# Minibinder design against a Schizophyllaceae FHA domain-containing protein

A phenylalanine beside a proline marks the binding site on this FHA domain-containing protein from Schizophyllaceae. The site is built mostly of loops that mix nonpolar and charged side chains.

Target sequence: MSSRSVSIKLAPTQGSFPFDTKTLSLTPDAPRITLGVPPPKSHVAPSPRNGLFEPLHGTVLPLTLAVTHAELYLESGKVLIRDLDSPFGTFVNTQPIRAPTPLKPGDVITLGKRINRNAKTPRDITDDQLRPISLQVTVLST

Starting binder, 75 residues: MNDIKKFLKDPDIIKNPSKINEYYLFLYDEVKDASKKRQISFLKELLFFMKANKDEISPELIKRFEEFLKEYKKQ

Structure prediction before any mutation:
Amino acid sequence: MSSRSVSIKLAPTQGSFPFDTKTLSLTPDAPRITLGVPPPKSHVAPSPRNGLFEPLHGTVLPLTLAVTHAELYLESGKVLIRDLDSPFGTFVNTQPIRAPTPLKPGDVITLGKRINRNAKTPRDITDDQLRPISLQVTVLST
Amino acid sequence: MNDIKKFLKDPDIIKNPSKINEYYLFLYDEVKDASKKRQISFLKELLFFMKANKDEISPELIKRFEEFLKEYKKQ
């Protein structure tokens, strides 16, 4: 198939756990990027150029985002996402995905789900930690 | 009874001075009525976290959790 690279912009949408817009490159040599939080004791920090989101003190944050939550990858000229058996799921345009799913520009991806605050919620958990990662996809030129 | 909540409240797990058990007990309320597949994914995430925090969680407890998870998958 094509040896073309694809650049993908992932921008937070309303209600997302906050993160800086990511610009990710999928190339024939590196066609896959894992979305999640860094493993504890990882030497790789979150950045706008990787799929890692900020943890807090080595815990899973946002609370519903798994370490290996989902995978973006390039296959046969298409950008796909698949859920990596995350506890709270991966959604495209509000629909849970159960198989590799092609992405179109403008698609909204949700990693995890919103948890409502209640009387049992630990007092040091912030409203942001109760939010999923929610982002909109833009495919940049290849 | 090999209840997920019972295991998370085990005194040997709770003795560790960490908010980890508090966070996972809170998250358990969100997964307790989910499918077994999602519950297993939750338990795998917790196991991964336990293995990453061996300074706070004994290898014996990690082994007990691995055995619990293995049996839970069979049910």

All structures and effects described here came from computation, with nothing measured in the laboratory. Each variant was made by editing the parent, the best binder so far, and compared with it. Edits were carried forward only where stated.

## 1. L27→Y + K37→I

Binder L27, in helix 3, lay against target L63 and F88, while K37, in helix 4, formed a salt bridge with target D85. Predicted affinity was lower. The variant could not be placed reliably; tyrosine may have crowded the nonpolar patch, but the edits were not separated.

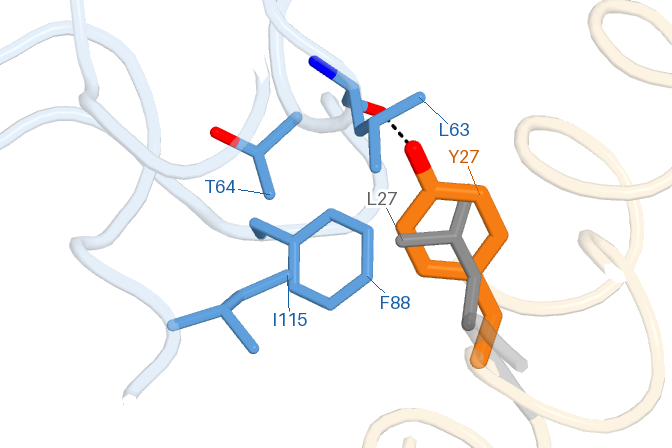
L27→Y, with the old side chain in gray, the new in orange and target L63, T64, F88 and I115 in blue. These views use one predicted model apiece and draw its polar contacts as dashes; only those that persist from model to model count as bonds in the text.

## 2. P59→A

Binder P59, in helix 5, had no stable contact with the target. Predicted binding was essentially unchanged. Alanine made none either, which probably explains the indifference.

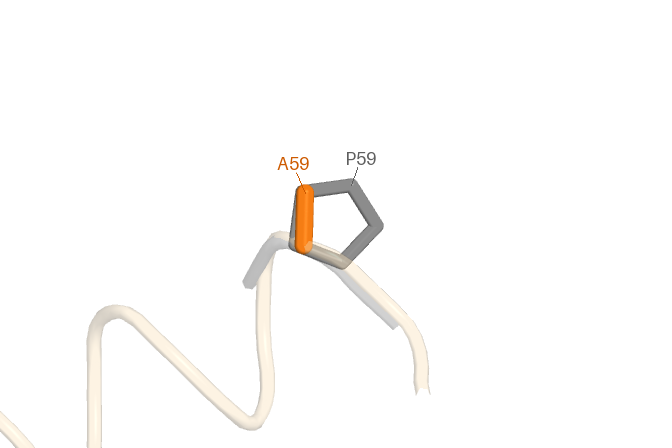
P59→A, with the old binder overlaid on the new pose and no target residue close enough to draw.

## 3. E71→K + Y72→F

Neither of these helix 5 residues consistently touched the target. The pair brought no clear predicted gain or loss. Both replacements also stayed off the interface, where a reversed charge and a missing hydroxyl apparently mattered little.

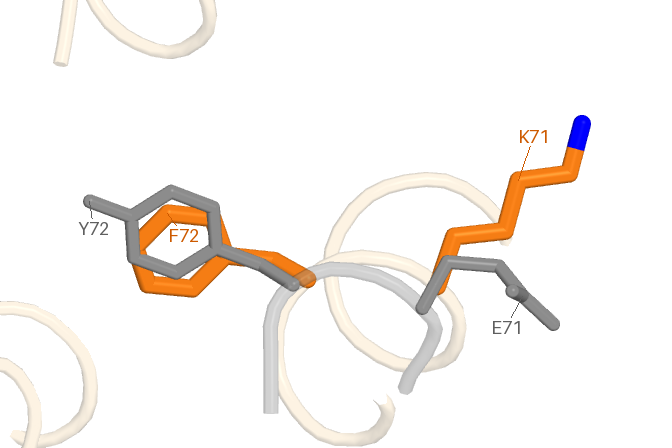
E71→K + Y72→F, with no target residue in drawing range.

## 4. S41→Y

In helix 4, binder S41 hydrogen-bonded to the backbone of target D85 and rested on P87. The edit was computed to be unfavorable. No dependable pose emerged, perhaps because a ring could not fit where serine approached the loop so closely.

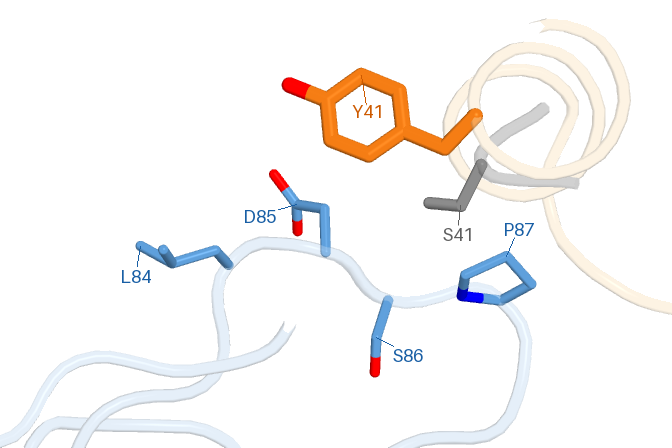
S41→Y beside target L84, D85, S86 and P87.

## 5. F48→I + F65→V

Binder F48, in helix 4, covered target P39, P40 and V67; F65, in helix 5, had no lasting target contact. This variant was predicted to bind more tightly and became the parent. I48 retained target P40 and V67, V65 stayed off the interface, and binder R38 gained contact with target P87. Smaller side chains may have let the helix settle better, though neither edit can be credited alone.

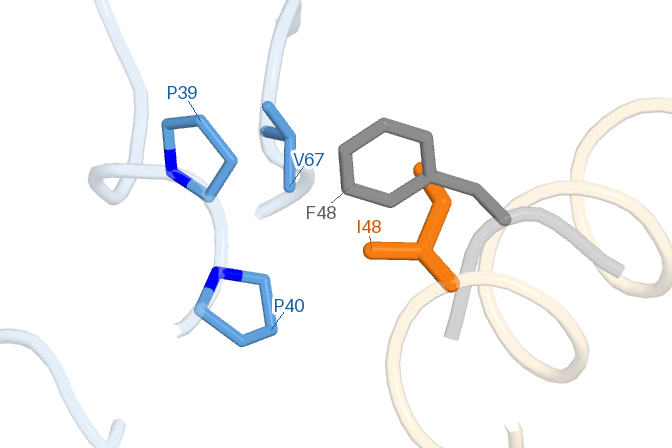
F48→I with target P39, P40 and V67.

## 6. Y23→R + R38→A

Binder Y23, in helix 3, touched target L63 and I125 and hydrogen-bonded to D124. Binder R38, in helix 4, paired with target D83, hydrogen-bonded to the S86 backbone and leaned on P87. The predicted loss was large. R23 kept only target L63, A38 kept only P87, and binder F49 left target P40. Stripping polar links from both helices probably contributed.

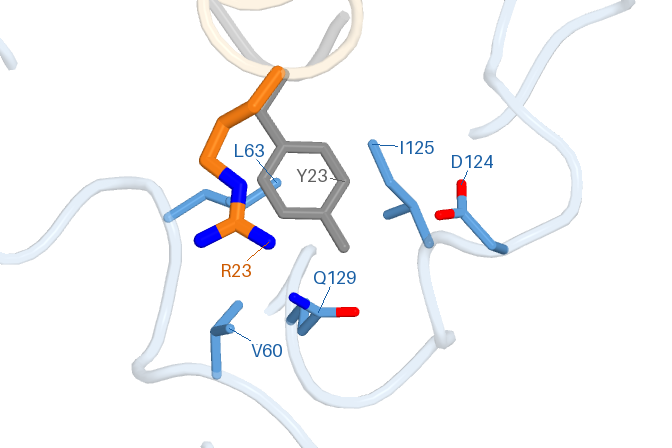
Y23→R among target V60, L63, D124, I125 and Q129.

## 7. Y23→R

Here only Y23 was replaced, the binder's partner for target L63, I125 and D124. The edit was expected to hurt. Arginine preserved both nonpolar contacts and formed a salt bridge with target D124, but a flexible, charged chain may suit this surface less than a ring. The milder loss than in variant 6 suggests that R38→A had added its own cost.

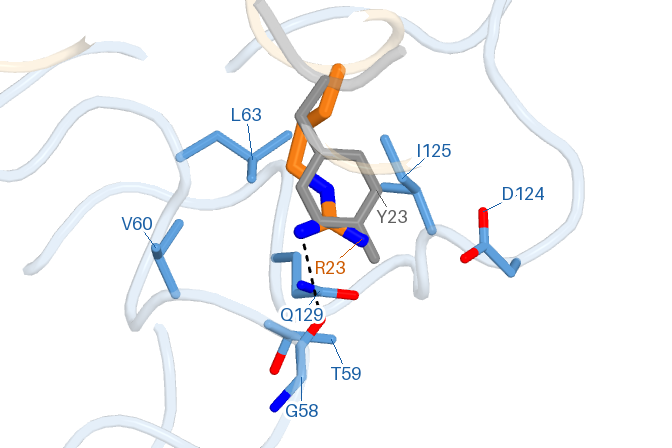
Y23→R near target residues including L63, D124 and I125.

## 8. F26→K

Binder F26, in helix 3, nestled among target L63, I115, T121, P122, I125 and L130. Predicted affinity was far lower. The complex could not be modelled with confidence, plausibly because this largely nonpolar pocket offered nothing to offset a buried charge.

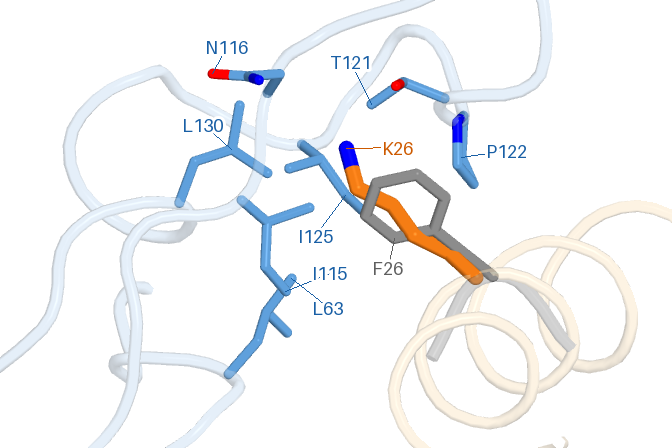
F26→K overlaid on the parent's pose, with target residues including L63, I115, P122, I125 and L130.

## 9. K37→Q

Binder K37 lay against target D85 in a salt bridge. The edit gave a predicted gain and was carried forward. Glutamine only grazed D85, so the contacts do not explain the gain, although exposed salt bridges often contribute little.

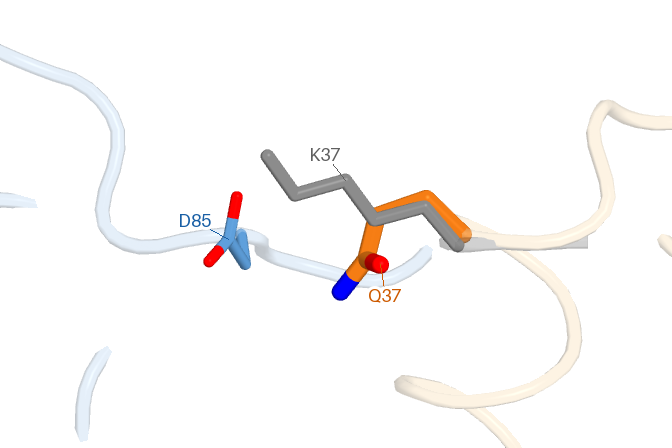
K37→Q beside target D85.

## 10. E45→D + F49→Y

In helix 4, binder E45 touched target A66 and hydrogen-bonded to the V67 backbone, while binder F49 sat on target P40 and V67. The variant was predicted to bind much more weakly. Both new residues lost V67, although binder Q37 and F42 gained contacts with target D85 and P87, respectively. Aspartate was probably too short for the backbone bond, but the added hydroxyl may also have interfered.

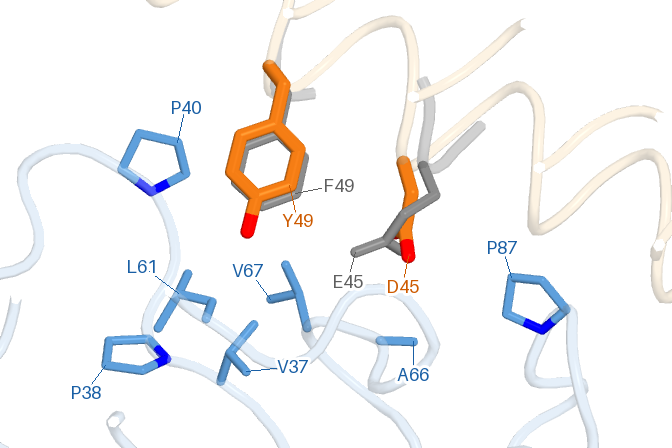
E45→D + F49→Y with target residues including P40, A66, V67 and P87.

## 11. Q37→S + R38→E

Binder Q37 brushed target D85, whereas R38 engaged target D83, S86 and P87. Together the edits were computed to be strongly unfavorable. No reliable binding mode was found. Glutamate facing target D83 would replace attraction with repulsion, a likely cause, though Q37→S was not tested alone.

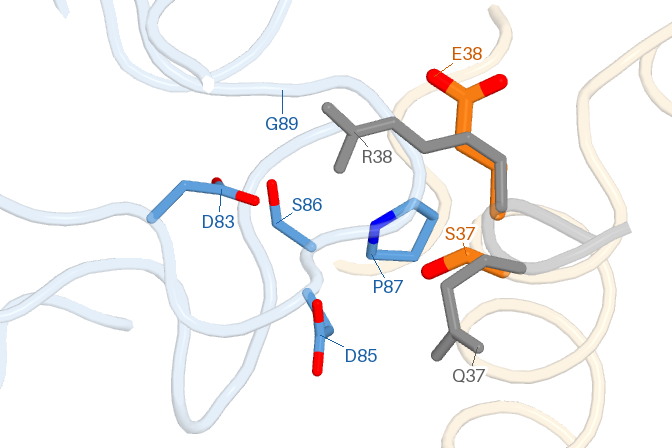
Q37→S + R38→E overlaid on the parent's pose, with target D83, D85, S86, P87 and G89.

## 12. S41→Y

This edit recurred in the current parent, where S41 still met the backbone of target D85 and the ring of P87. A large predicted loss followed. Placement was again uncertain, consistent with too little room for tyrosine.

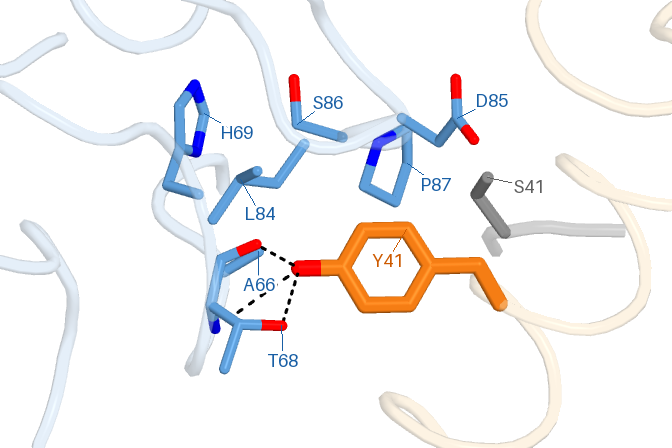
S41→Y amid target residues including A66, H69, D85 and P87.

## 13. K19→G + E45→Q

Binder K19, in helix 3, just reached target D124, and E45 held target A66 and the V67 backbone. The pair was expected to hurt considerably. G19 made no stable contact and Q45 kept both of its own, but binder F49 lost target P40 and V67. Glycine may have loosened its helix, or the neutral amide may have shifted the neighboring packing.

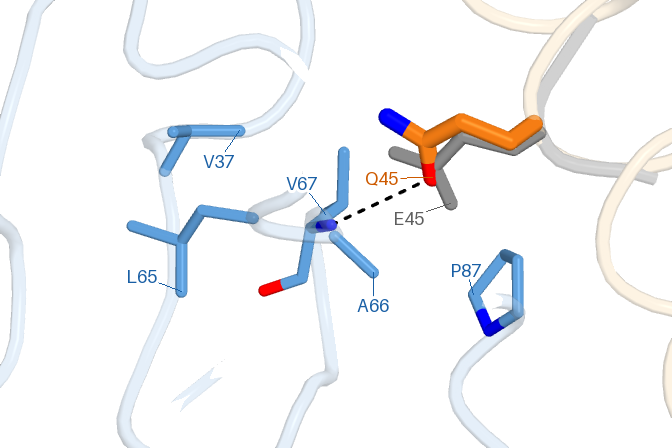
E45→Q with target V37, L65, A66, V67 and P87.

## 14. S41→N

Asparagine replaced the binder serine that bonded to the target D85 backbone and touched P87. Weaker binding was predicted. N41 kept both interactions and also pressed against D85, while binder Q37 and F42 gained target contacts. The added contacts do not account for the loss; as with tyrosine, size may have been the problem.

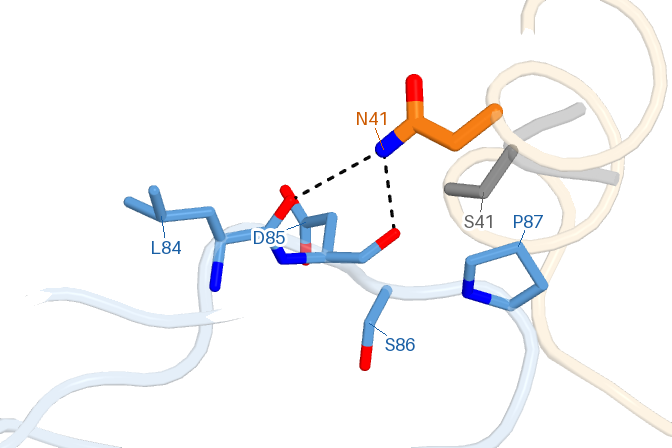
S41→N against target L84, D85, S86 and P87.

## 15. D29→N + E45→I

Binder D29, in helix 3, formed a salt bridge with target K120, and E45 contacted target A66 and the V67 backbone. Predicted affinity fell sharply. Modelling gave no trustworthy pose. Isoleucine's side chain cannot hydrogen-bond and asparagine carries no charge, so either edit could have been responsible.

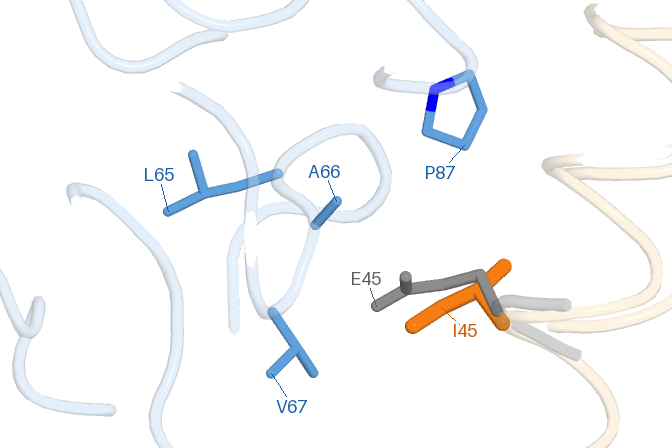
E45→I overlaid on the parent's pose, with target L65, A66, V67 and P87.

## 16. Y23→M + F26→Y

Binder Y23 rested on target L63 and I125, and F26 filled the adjacent pocket. The computed effect was highly unfavorable. M23 kept both contacts. Y26 hydrogen-bonded to target T121 and the N116 backbone but lost L63, I125 and L130, and binder E30 lost its salt bridge with target K113. The hydroxyl may have drawn the ring from its nonpolar seat, though methionine could share the blame.

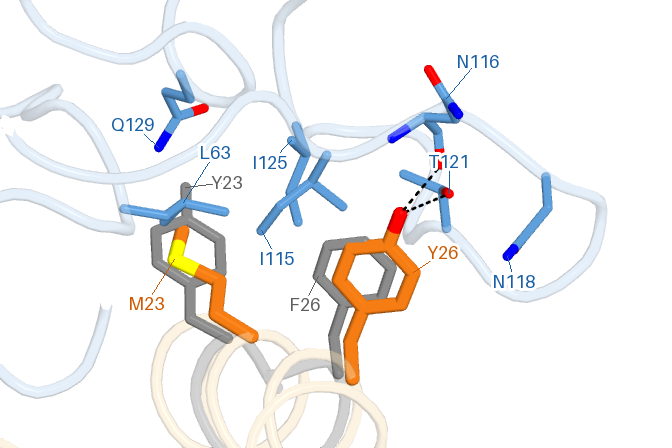
Y23→M + F26→Y with target residues including L63, I115, N116, T121 and I125.

## 17. N21→I + E67→D

Neither binder N21, in helix 3, nor E67, in helix 5, had a persistent target contact. Predicted affinity was higher, and both edits were kept. The new residues also stayed off the interface, while binder Y23 gained packing against target D124 and F26 lost target L63. These contacts offer no clear explanation; an indirect effect on the helices is possible.

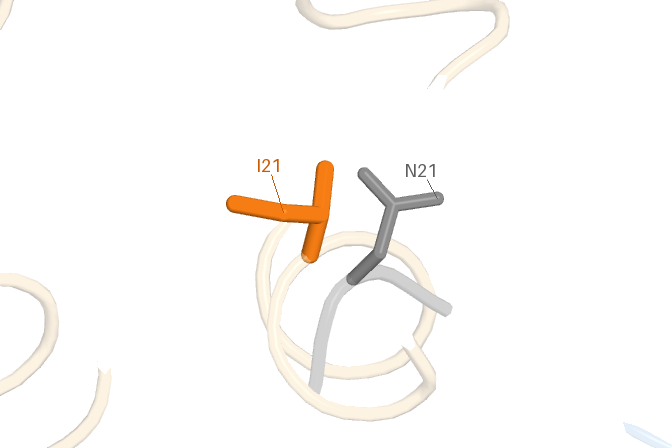
N21→I, with no target residue near enough to show.

## The final design

Variant 17 was the best overall, carrying N21→I + K37→Q + F48→I + F65→V + E67→D. It was predicted to bind far more tightly than the starting binder, with a confidently modelled interface.

Final sequence: MNDIKKFLKDPDIIKNPSKIIEYYLFLYDEVKDASKQRQISFLKELLIFMKANKDEISPELIKRVEDFLKEYKKQ

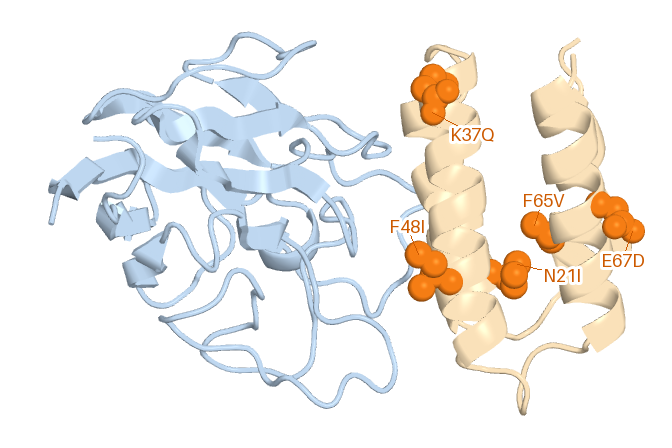
The final complex, with the target in pale blue, the binder in pale orange and side chains that differ from the start as orange spheres.

## What the target wants from a binder

On binder helix 3, the predictions favored a nonpolar ring, F26, in the pocket around target I115, P122, I125 and L130, and tyrosine over arginine at position 23. Binder L27, E30 and V31 covered target F88, though none was tested alone.

On helix 4, they favored glutamine over lysine at 37, a positive R38 facing target D83, and a small S41 against the target D85 backbone. Paired edits also pointed to a long, acidic E45 reaching the target V67 backbone, and to nonpolar I48 and F49 over target P40.

The predictions argued against charge or added polarity at binder position 26, bulk at 41 and, less directly, replacing R38 or E45. Preserving the fit at these positions appeared to matter more than adding hydrogen bonds or salt bridges.